# Minibinder mutations against the CdGAPr Rho-GAP domain

The target is the Rho-GAP domain of the GTPase-activating protein CdGAPr from Drosophila melanogaster.

Target sequence: CDLSEHLLNSGQDIPMVLRSCAEFIENYGVIDGIYRLSGITSNIQRLRRAFDEERVPDLGNPEMKQDIHAVSSLLKMYFRELPNPLCTYQLYDNFVEAIQVKADEADERLRLMKETVLKLPPPHYRTLKYLAEHLYKVSQHHGRTGMTDKNLAIVWAPNLLRSPALESGGVAALRGVGVQAVVTEYLIRNCHNIF

Starting binder: SKKELKKLIKKLVKIFKKQKKEAKKNAKNKELFEYWEDKADHTQGAAYAIVHYILKDYELIDRLEEVLWDIFKKENYKEGLKIVEELLN

Computed backbone of the complex, before any changes:
Amino acid sequence: CDLSEHLLNSGQDIPMVLRSCAEFIENYGVIDGIYRLSGITSNIQRLRRAFDEERVPDLGNPEMKQDIHAVSSLLKMYFRELPNPLCTYQLYDNFVEAIQVKADEADERLRLMKETVLKLPPPHYRTLKYLAEHLYKVSQHHGRTGMTDKNLAIVWAPNLLRSPALESGGVAALRGVGVQAVVTEYLIRNCHNIF
Amino acid sequence: SKKELKKLIKKLVKIFKKQKKEAKKNAKNKELFEYWEDKADHTQGAAYAIVHYILKDYELIDRLEEVLWDIFKKENYKEGLKIVEELLN
């Protein structure tokens, strides 16, 4: 289901799955490899079913603490399954252009990135802001988790940005696709200045 | 296809290995070291992105990402690529 449509119909400012999973991970998820390691498939599917039915699982119960990686896996899956990615197909090139500004032009890079996120539909803007701030908080624990902002960006980027050209093109369209992680890293690292 | 994905992963691992060698070669030059480490991170990101574009099976994607981590961050190239072959067979 489209993000904007979902949030309009449910009356939520951001997806319930994002708020619930992010809060759980912030409280219990300072563990090695958070967002990198996968949960048990059956646990992921159980959680998915609950959220699809608009039920908030009791994430504080001991059973949920037995497979924290199922929670992080579900959250990534939610964003991967959006018909229009969180950063949108329409603005993909804008995000790429902003990050390709030369390193010695940091003010211009920030300006373009701020301009780009403001072009997002409001539901996408709110959700990206919350997610970026969440990932920033998680990155502050990298000494225990191994998951720096750069490492989080590597594992998160494919779930947030998808190139329209890659969806319709062949192998040649894969050139430069690694830029998605650079965009994501910038969004996480600079979220408090961008949003 | 899975066959094309295997070829792309092997190509990216080859590129990554060269980039890590360049970074190591320039370890005493902070600017050049960071340049080559950054290029290596981009190559890793490309591998993750390609897996997501070609595959639709989330469980397989998750398994591959864990193996790719061993390859790129732990530099476990031979063992990691063997597992990639097995997973994409």

All structures and outcomes here are computed predictions, with nothing measured experimentally.

## His52Gln/Lys73Ala

In the starting binder, the first reference, His52 on helix 2 hydrogen-bonds to target Arg80 and lies against Pro158. Lys73 on helix 3 hydrogen-bonds to target Asn151.

The design ranks lower. Gln52 trades its bonding with target Arg80 for Asn159, and Ala73 makes no lasting contact. Either polar loss could be responsible.

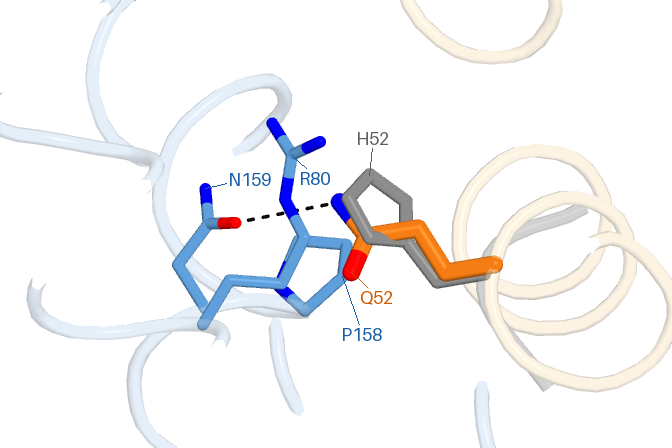
His52Gln, with the old side chain gray, the new one orange, and target Arg80, Pro158 and Asn159 blue. Each close-up shows one of several predicted models, with close polar atoms joined by dashes; the text follows the consensus of the predictions, so the two can differ.

## Glu4Leu/Ile50His

Binder Glu4 on helix 1 grazes target Val171, while Ile50 on helix 2 rests on target Leu174.

The ranking is essentially unchanged, and the reference stays. Leu4 has no steady partner, and His50 reaches target Leu174 and Val177, suggesting that this patch accepts a ring.

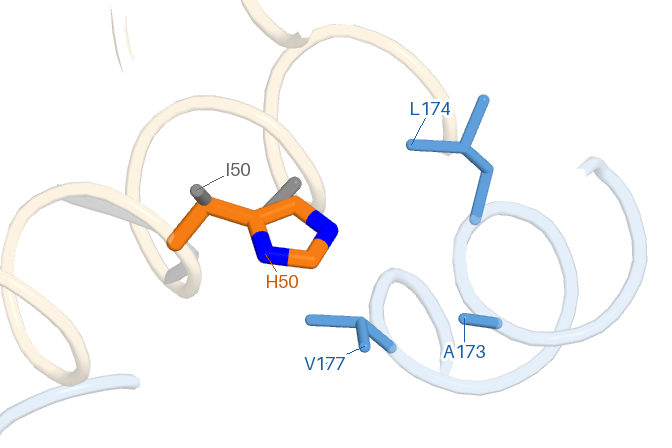
Ile50His beside target Ala173, Leu174 and Val177.

## Ile50Val/Tyr58His

Binder Ile50 contacts target Leu174, and Tyr58 on helix 3 lies across target Met77, Arg80 and Glu81.

This pair ranks higher and becomes the reference. Both residues keep their partners, His58 adds hydrogen bonds to target Arg80 and Glu81, and binder Ile61 now meets that arginine. Histidine can both donate and accept hydrogen bonds, which may suit these opposite charges, though Val50 could also contribute.

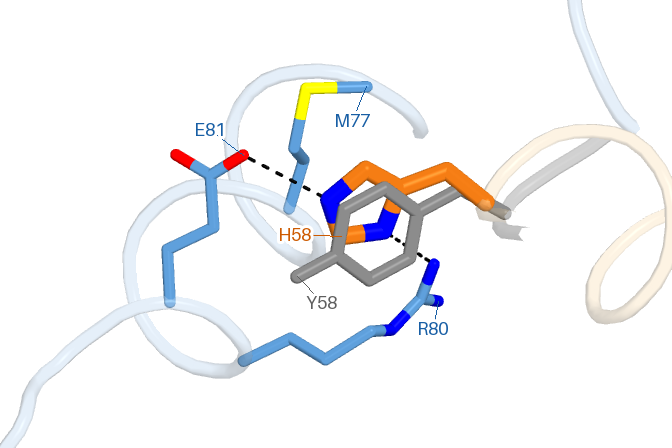
Tyr58His with target Met77, Arg80 and Glu81.

## Asp41Thr/Ala46Leu

On binder helix 2, Asp41 forms a salt bridge with target Lys150, and Ala46 skims target Val177 and Gly178.

The result ranks below the reference. Thr41 gives up the bridge, while Leu46 takes over binder Ala49's contact with target Val177. The bulkier side chain may simply displace existing packing, leaving the lost charge pair uncompensated.

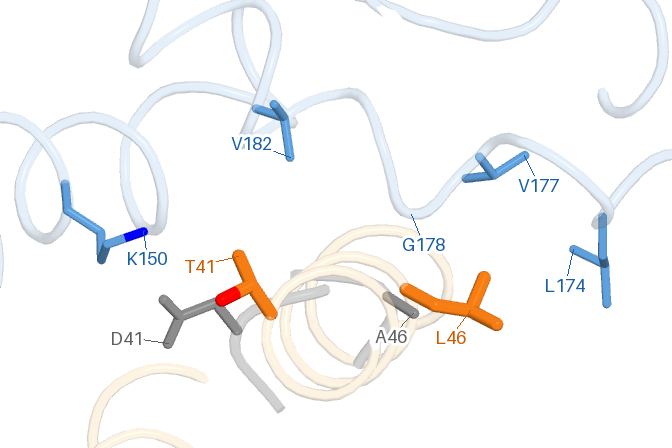
Asp41Thr/Ala46Leu near target Lys150, Val177 and Gly178.

## Tyr53Phe/His58Glu

Binder Tyr53 on helix 2 sits against target Leu166 and Glu167, and His58 bonds to target Arg80 and Glu81.

Together the mutations rank far lower. Phe53 preserves the packing. Glu58 forms a salt bridge with target Arg80 but brings negative charge close to Glu81, a plausible source of repulsion.

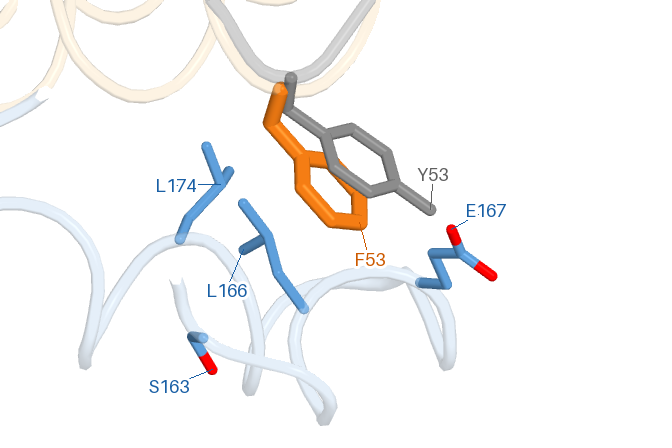
Tyr53Phe among target Ser163, Leu166, Glu167 and Leu174.

## Ala46Leu/His58Tyr

Binder Ala46 only brushes target Val177 and Gly178, whereas His58 is hydrogen-bonded to target Arg80 and Glu81.

This design falls far below the reference. Tyr58 lacks those bonds, and Leu46 again replaces binder Ala49 against target Val177. Crowding on helix 2 may compound the polar loss on helix 3.

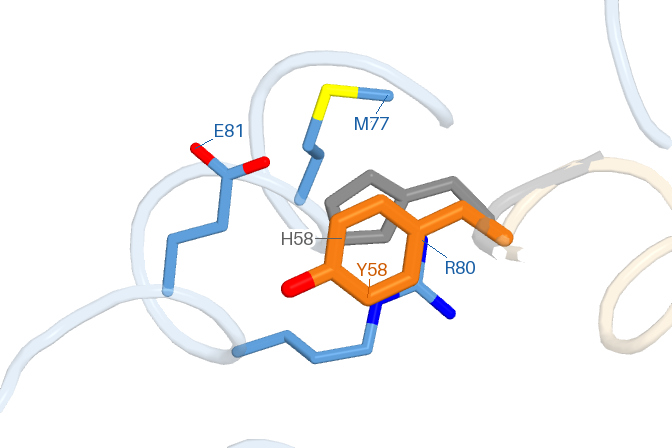
His58Tyr facing target Met77, Arg80 and Glu81.

## Ala49Leu/Ile61Val

Binder Ala49 on helix 2 touches target Val177, and Ile61 on helix 3 leans on target Arg80.

The combination ranks much lower. Leu49 reaches target Pro158, Leu166, Val177 and Gln180, while Val61 nearly loses the arginine. More contact need not mean a better fit, and leucine may be too large for this space.

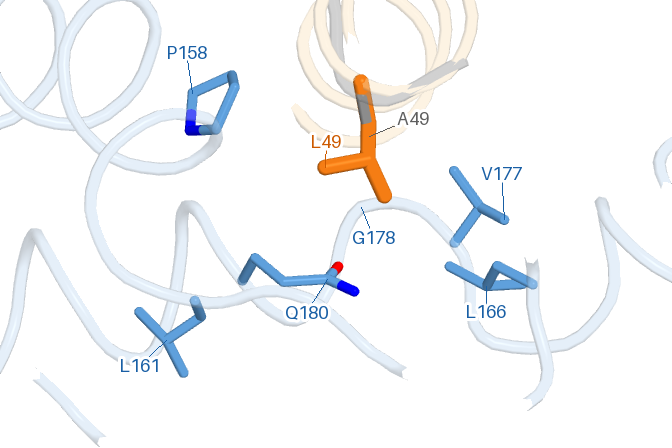
Ala49Leu amid target Pro158, Leu166, Val177 and Gln180.

## Val50Glu/Lys73Glu

Binder Val50 covers target Leu174, and Lys73 donates a hydrogen bond to target Asn151.

With both glutamates, the design ranks lower. Glu50 shifts to target Ala173, and Glu73 scarcely reaches the asparagine. Placing charge beside a hydrophobic patch and losing a hydrogen bond are both likely costs.

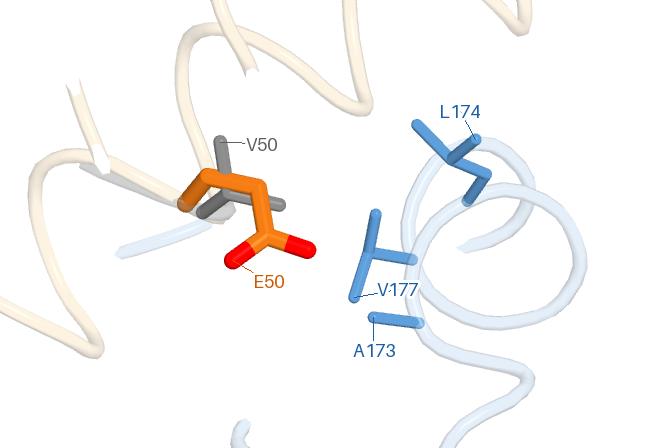
Val50Glu next to target Ala173, Leu174 and Val177.

## His42Thr/Tyr53Met

Along binder helix 2, His42 contacts target Val182, and Tyr53 contacts target Leu166 and Glu167.

The design ranks higher, and both mutations carry forward. Thr42 settles against target Gly178, while Met53 only grazes target Val177. Slimmer side chains might seat the helix better, but the contacts offer no clear explanation.

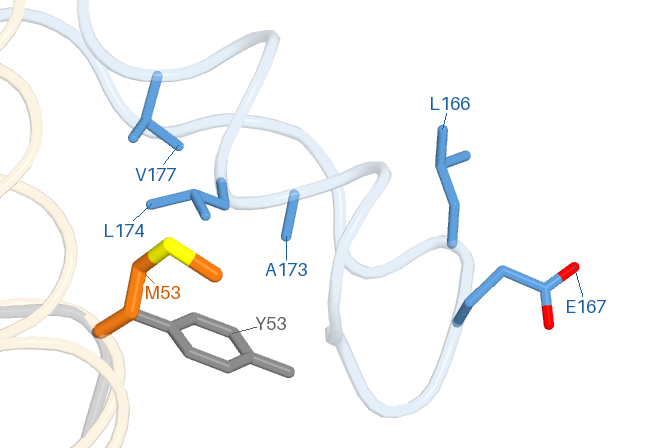
Tyr53Met with target Leu166, Glu167 and Val177.

## Leu8Tyr/Asp41Tyr/Ala49Gly

Binder Leu8 on helix 1 has no steady target contact in the reference. Asp41 pairs with target Lys150, and Ala49 touches target Val177.

Ranking higher, this design becomes the reference. Tyr41 hydrogen-bonds to the backbone of target Lys150 and lies against that residue, Ile154, Ala181 and Val182. Tyr8 reaches target Leu174. Gly49 makes little contact, while binder Met53 now rests on target Val177. Aromatic packing plausibly outweighs the lost salt bridge, although the three effects cannot be separated.

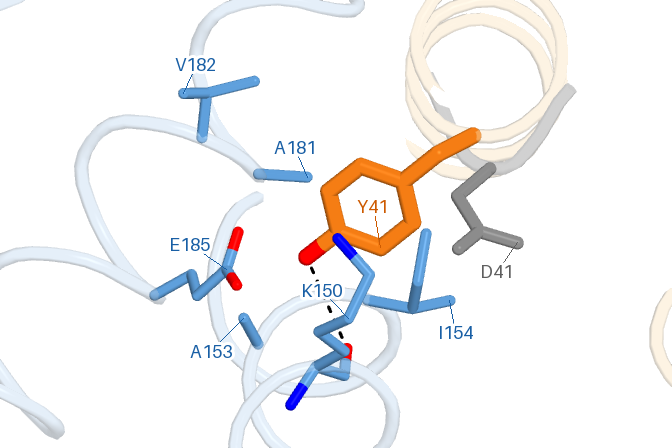
Asp41Tyr among target Lys150, Ile154, Ala181 and Val182.

## Tyr41Lys/Trp69Asn

Binder Tyr41 occupies the patch around target Ile154, and Trp69 on helix 3 spans target Arg36, Met147 and Asn151.

The pair ranks far lower. Lys41 forms a salt bridge with target Glu185 but approaches the positive Lys150. Asn69 retains only target Arg36, and binder Lys73 loses its hydrogen bond. Removing both rings probably sacrifices too much packing.

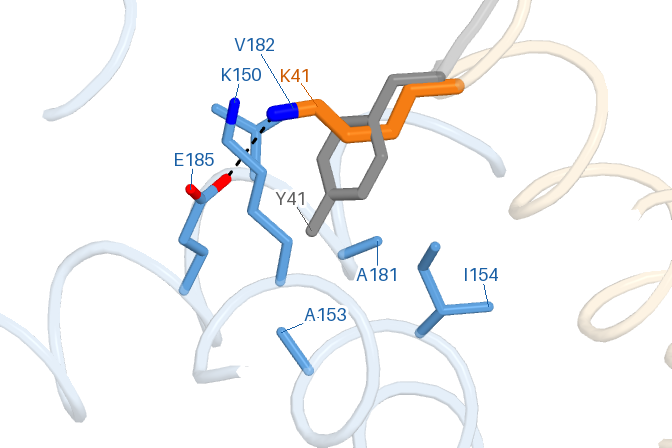
Tyr41Lys near target Lys150, Ile154 and Glu185.

## Ile61Glu/Asp62Pro

On binder helix 3, Ile61 rests against target Arg80, while Asp62 forms a salt bridge with it and touches target Ser38.

These mutations lower the ranking. Glu61 takes over the bridge and binder His52 gains bonding to the arginine, but His58 loses it. Binder Glu66 also loses its bond to the target Ser38 backbone. Proline, which lacks a backbone NH, may distort the helix.

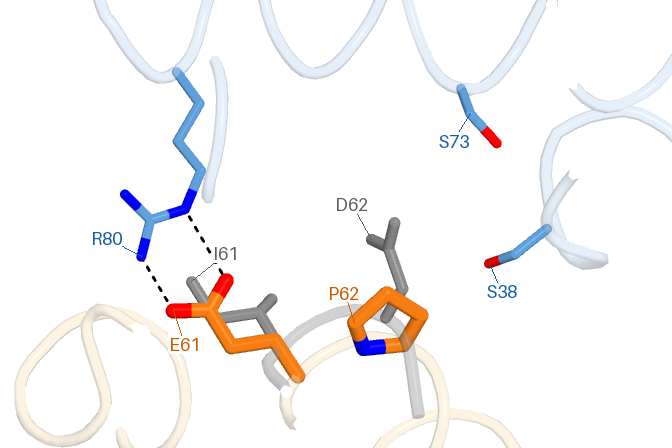
Ile61Glu/Asp62Pro beside target Ser38, Ser73 and Arg80.

## Tyr41Asp/Thr42Arg/Gly49Ala

Binder Tyr41 covers the patch around target Ile154, Thr42 meets target Gly178, and Gly49 skims target Pro158 and Val177.

The design ranks below the reference. Asp41 recovers its bridge to target Lys150, Arg42 contacts target Val182, and Ala49 regains target Val177. These contacts seem insufficient to replace the tyrosine's packing.

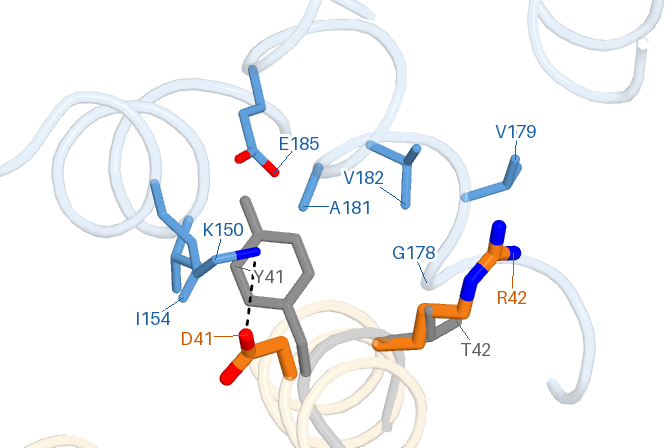
Tyr41Asp/Thr42Arg with target Lys150, Ile154, Gly178 and Val182.

## Gln44Met/Trp69Phe

Binder Gln44 on helix 2 lies against target Ile154, and Trp69 covers target Arg36, Met147 and Asn151.

This design ranks about level with the reference and is not kept. Met44 holds the same partner, and Phe69 loses only target Met147. Binder Tyr48 gains target Val155. A smaller aromatic appears adequate in this combination.

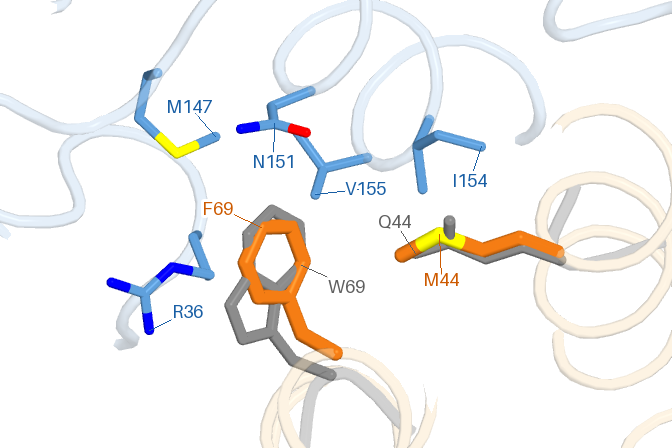
Gln44Met/Trp69Phe near target Arg36, Met147, Asn151 and Ile154.

## Glu59Trp/Asp62Ala

Binder Glu59 on helix 3 brushes target Thr41, while Asp62 touches target Ser38 and pairs with Arg80.

The ranking hardly moves, so the reference stands. Trp59 spreads over target Thr41, Ile44, Gln45 and Met77, but Ala62 cannot form the salt bridge. The gain and loss may cancel.

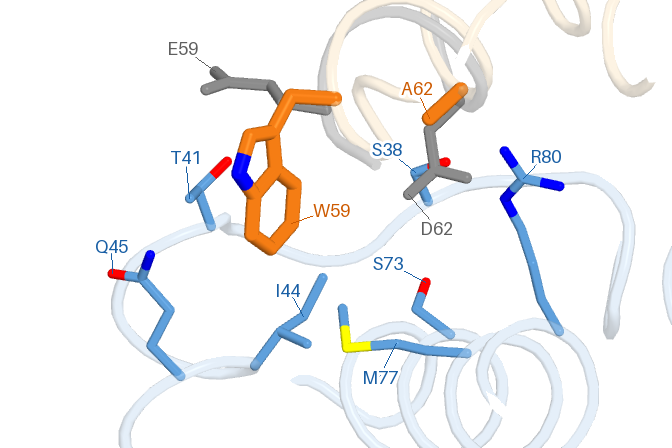
Glu59Trp/Asp62Ala with target Ser38, Thr41, Ile44, Met77 and Arg80.

## Met53Phe/His58Glu

Binder Met53 now nestles against target Ser163, Leu166 and Val177, and His58 bonds to target Arg80 and Glu81.

A lower ranking follows. Phe53 contacts target Leu166, Glu167 and Leu174, while Glu58 again pairs with target Arg80 close to Glu81. Repulsion is plausible, but both Glu58 designs also contain Phe53, so the cause remains uncertain.

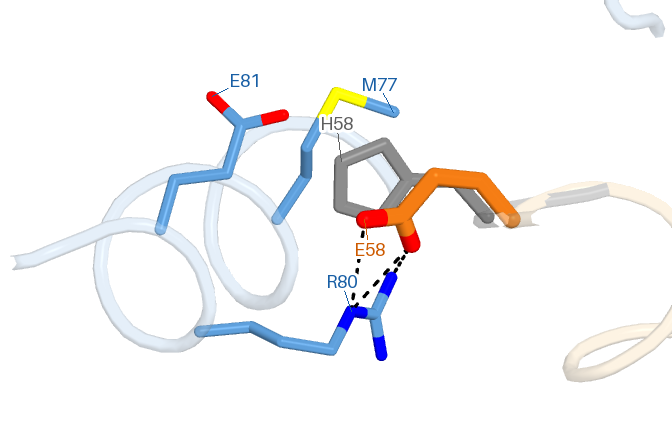
His58Glu beside target Met77, Arg80 and Glu81.

## Tyr41Arg/Gly45Lys

Binder Tyr41 engages target Lys150 and the adjoining hydrophobic patch. One turn along helix 2, Gly45 lightly contacts target Ile154, Gly178 and Ala181.

The design ranks far lower. Arg41 finds no stable partner. Lys45 presses on target Gly178 and Ala181, while binder Thr42, Gln44 and Met53 all lose contacts, suggesting that the long side chain pushes the helix away.

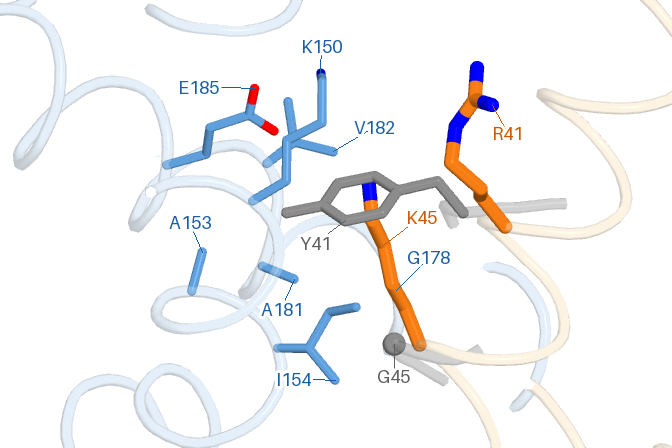
Tyr41Arg/Gly45Lys facing target Lys150, Ile154, Gly178 and Ala181.

## Tyr41Glu/His58Asn

Binder Tyr41 contacts target Lys150, Ile154, Ala181 and Val182, while His58 lies across target Met77, Arg80 and Glu81.

Against the reference, this pair ranks lower. Glu41 forms a salt bridge with target Lys150 but sits near the negative Glu185. Asn58 keeps hydrogen bonds to target Arg80 and Glu81 yet packs only against Met77. Polar contacts alone seem not to replace the rings.

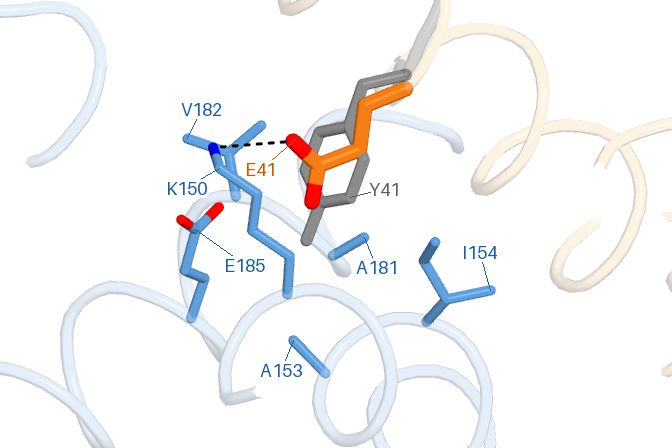
Tyr41Glu near target Lys150, Ile154 and Glu185.

## Leu8Tyr/Asp41Tyr/His42Thr/Ala49Gly/Ile50Val/Tyr53Met/Tyr58His

The best design carries these seven mutations. It ranks far higher than the starting binder, and its interface is predicted with confidence.

Final binder: SKKELKKYIKKLVKIFKKQKKEAKKNAKNKELFEYWEDKAYTTQGAAYGVVHMILKDHELIDRLEEVLWDIFKKENYKEGLKIVEELLN

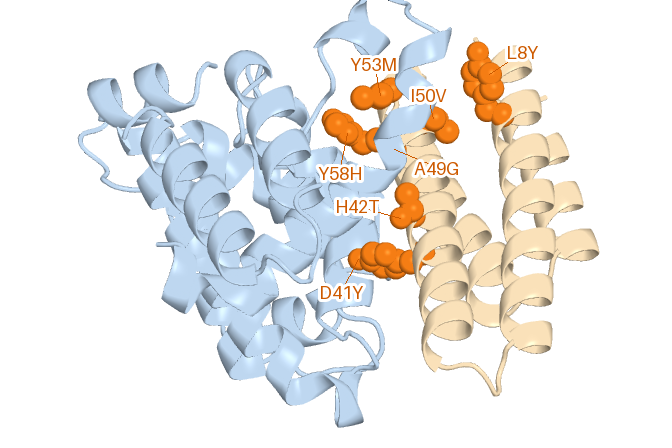
The final complex, with the target pale blue, the binder pale orange and the mutated side chains as orange spheres.

## What the predictions favor

On binder helix 2, the predictions favor tyrosine at 41, covering target Ile154, Ala181 and Val182 while bonding to the Lys150 backbone. They also favor small residues along that face: Thr42, Gly45, Ala46 and Gly49. Binder Tyr8, Val50 and Met53 supply hydrophobic contact around target Leu166, Leu174 and Val177.

On helix 3, the favored His58 combines packing with hydrogen bonds to target Arg80 and Glu81, supported by binder Ile61 and Asp62. Binder Glu65 pairs with target Lys76, Glu66 bonds to target Ser38, and an aromatic at 69 joins Lys73 at target Asn151.

Because mutations came in groups, individual preferences are inferences. For predicted binding, the changes to avoid are charge at binder position 41, bulk at 45, 46 or 49, glutamate at 50, 58 or 73, and proline at 62.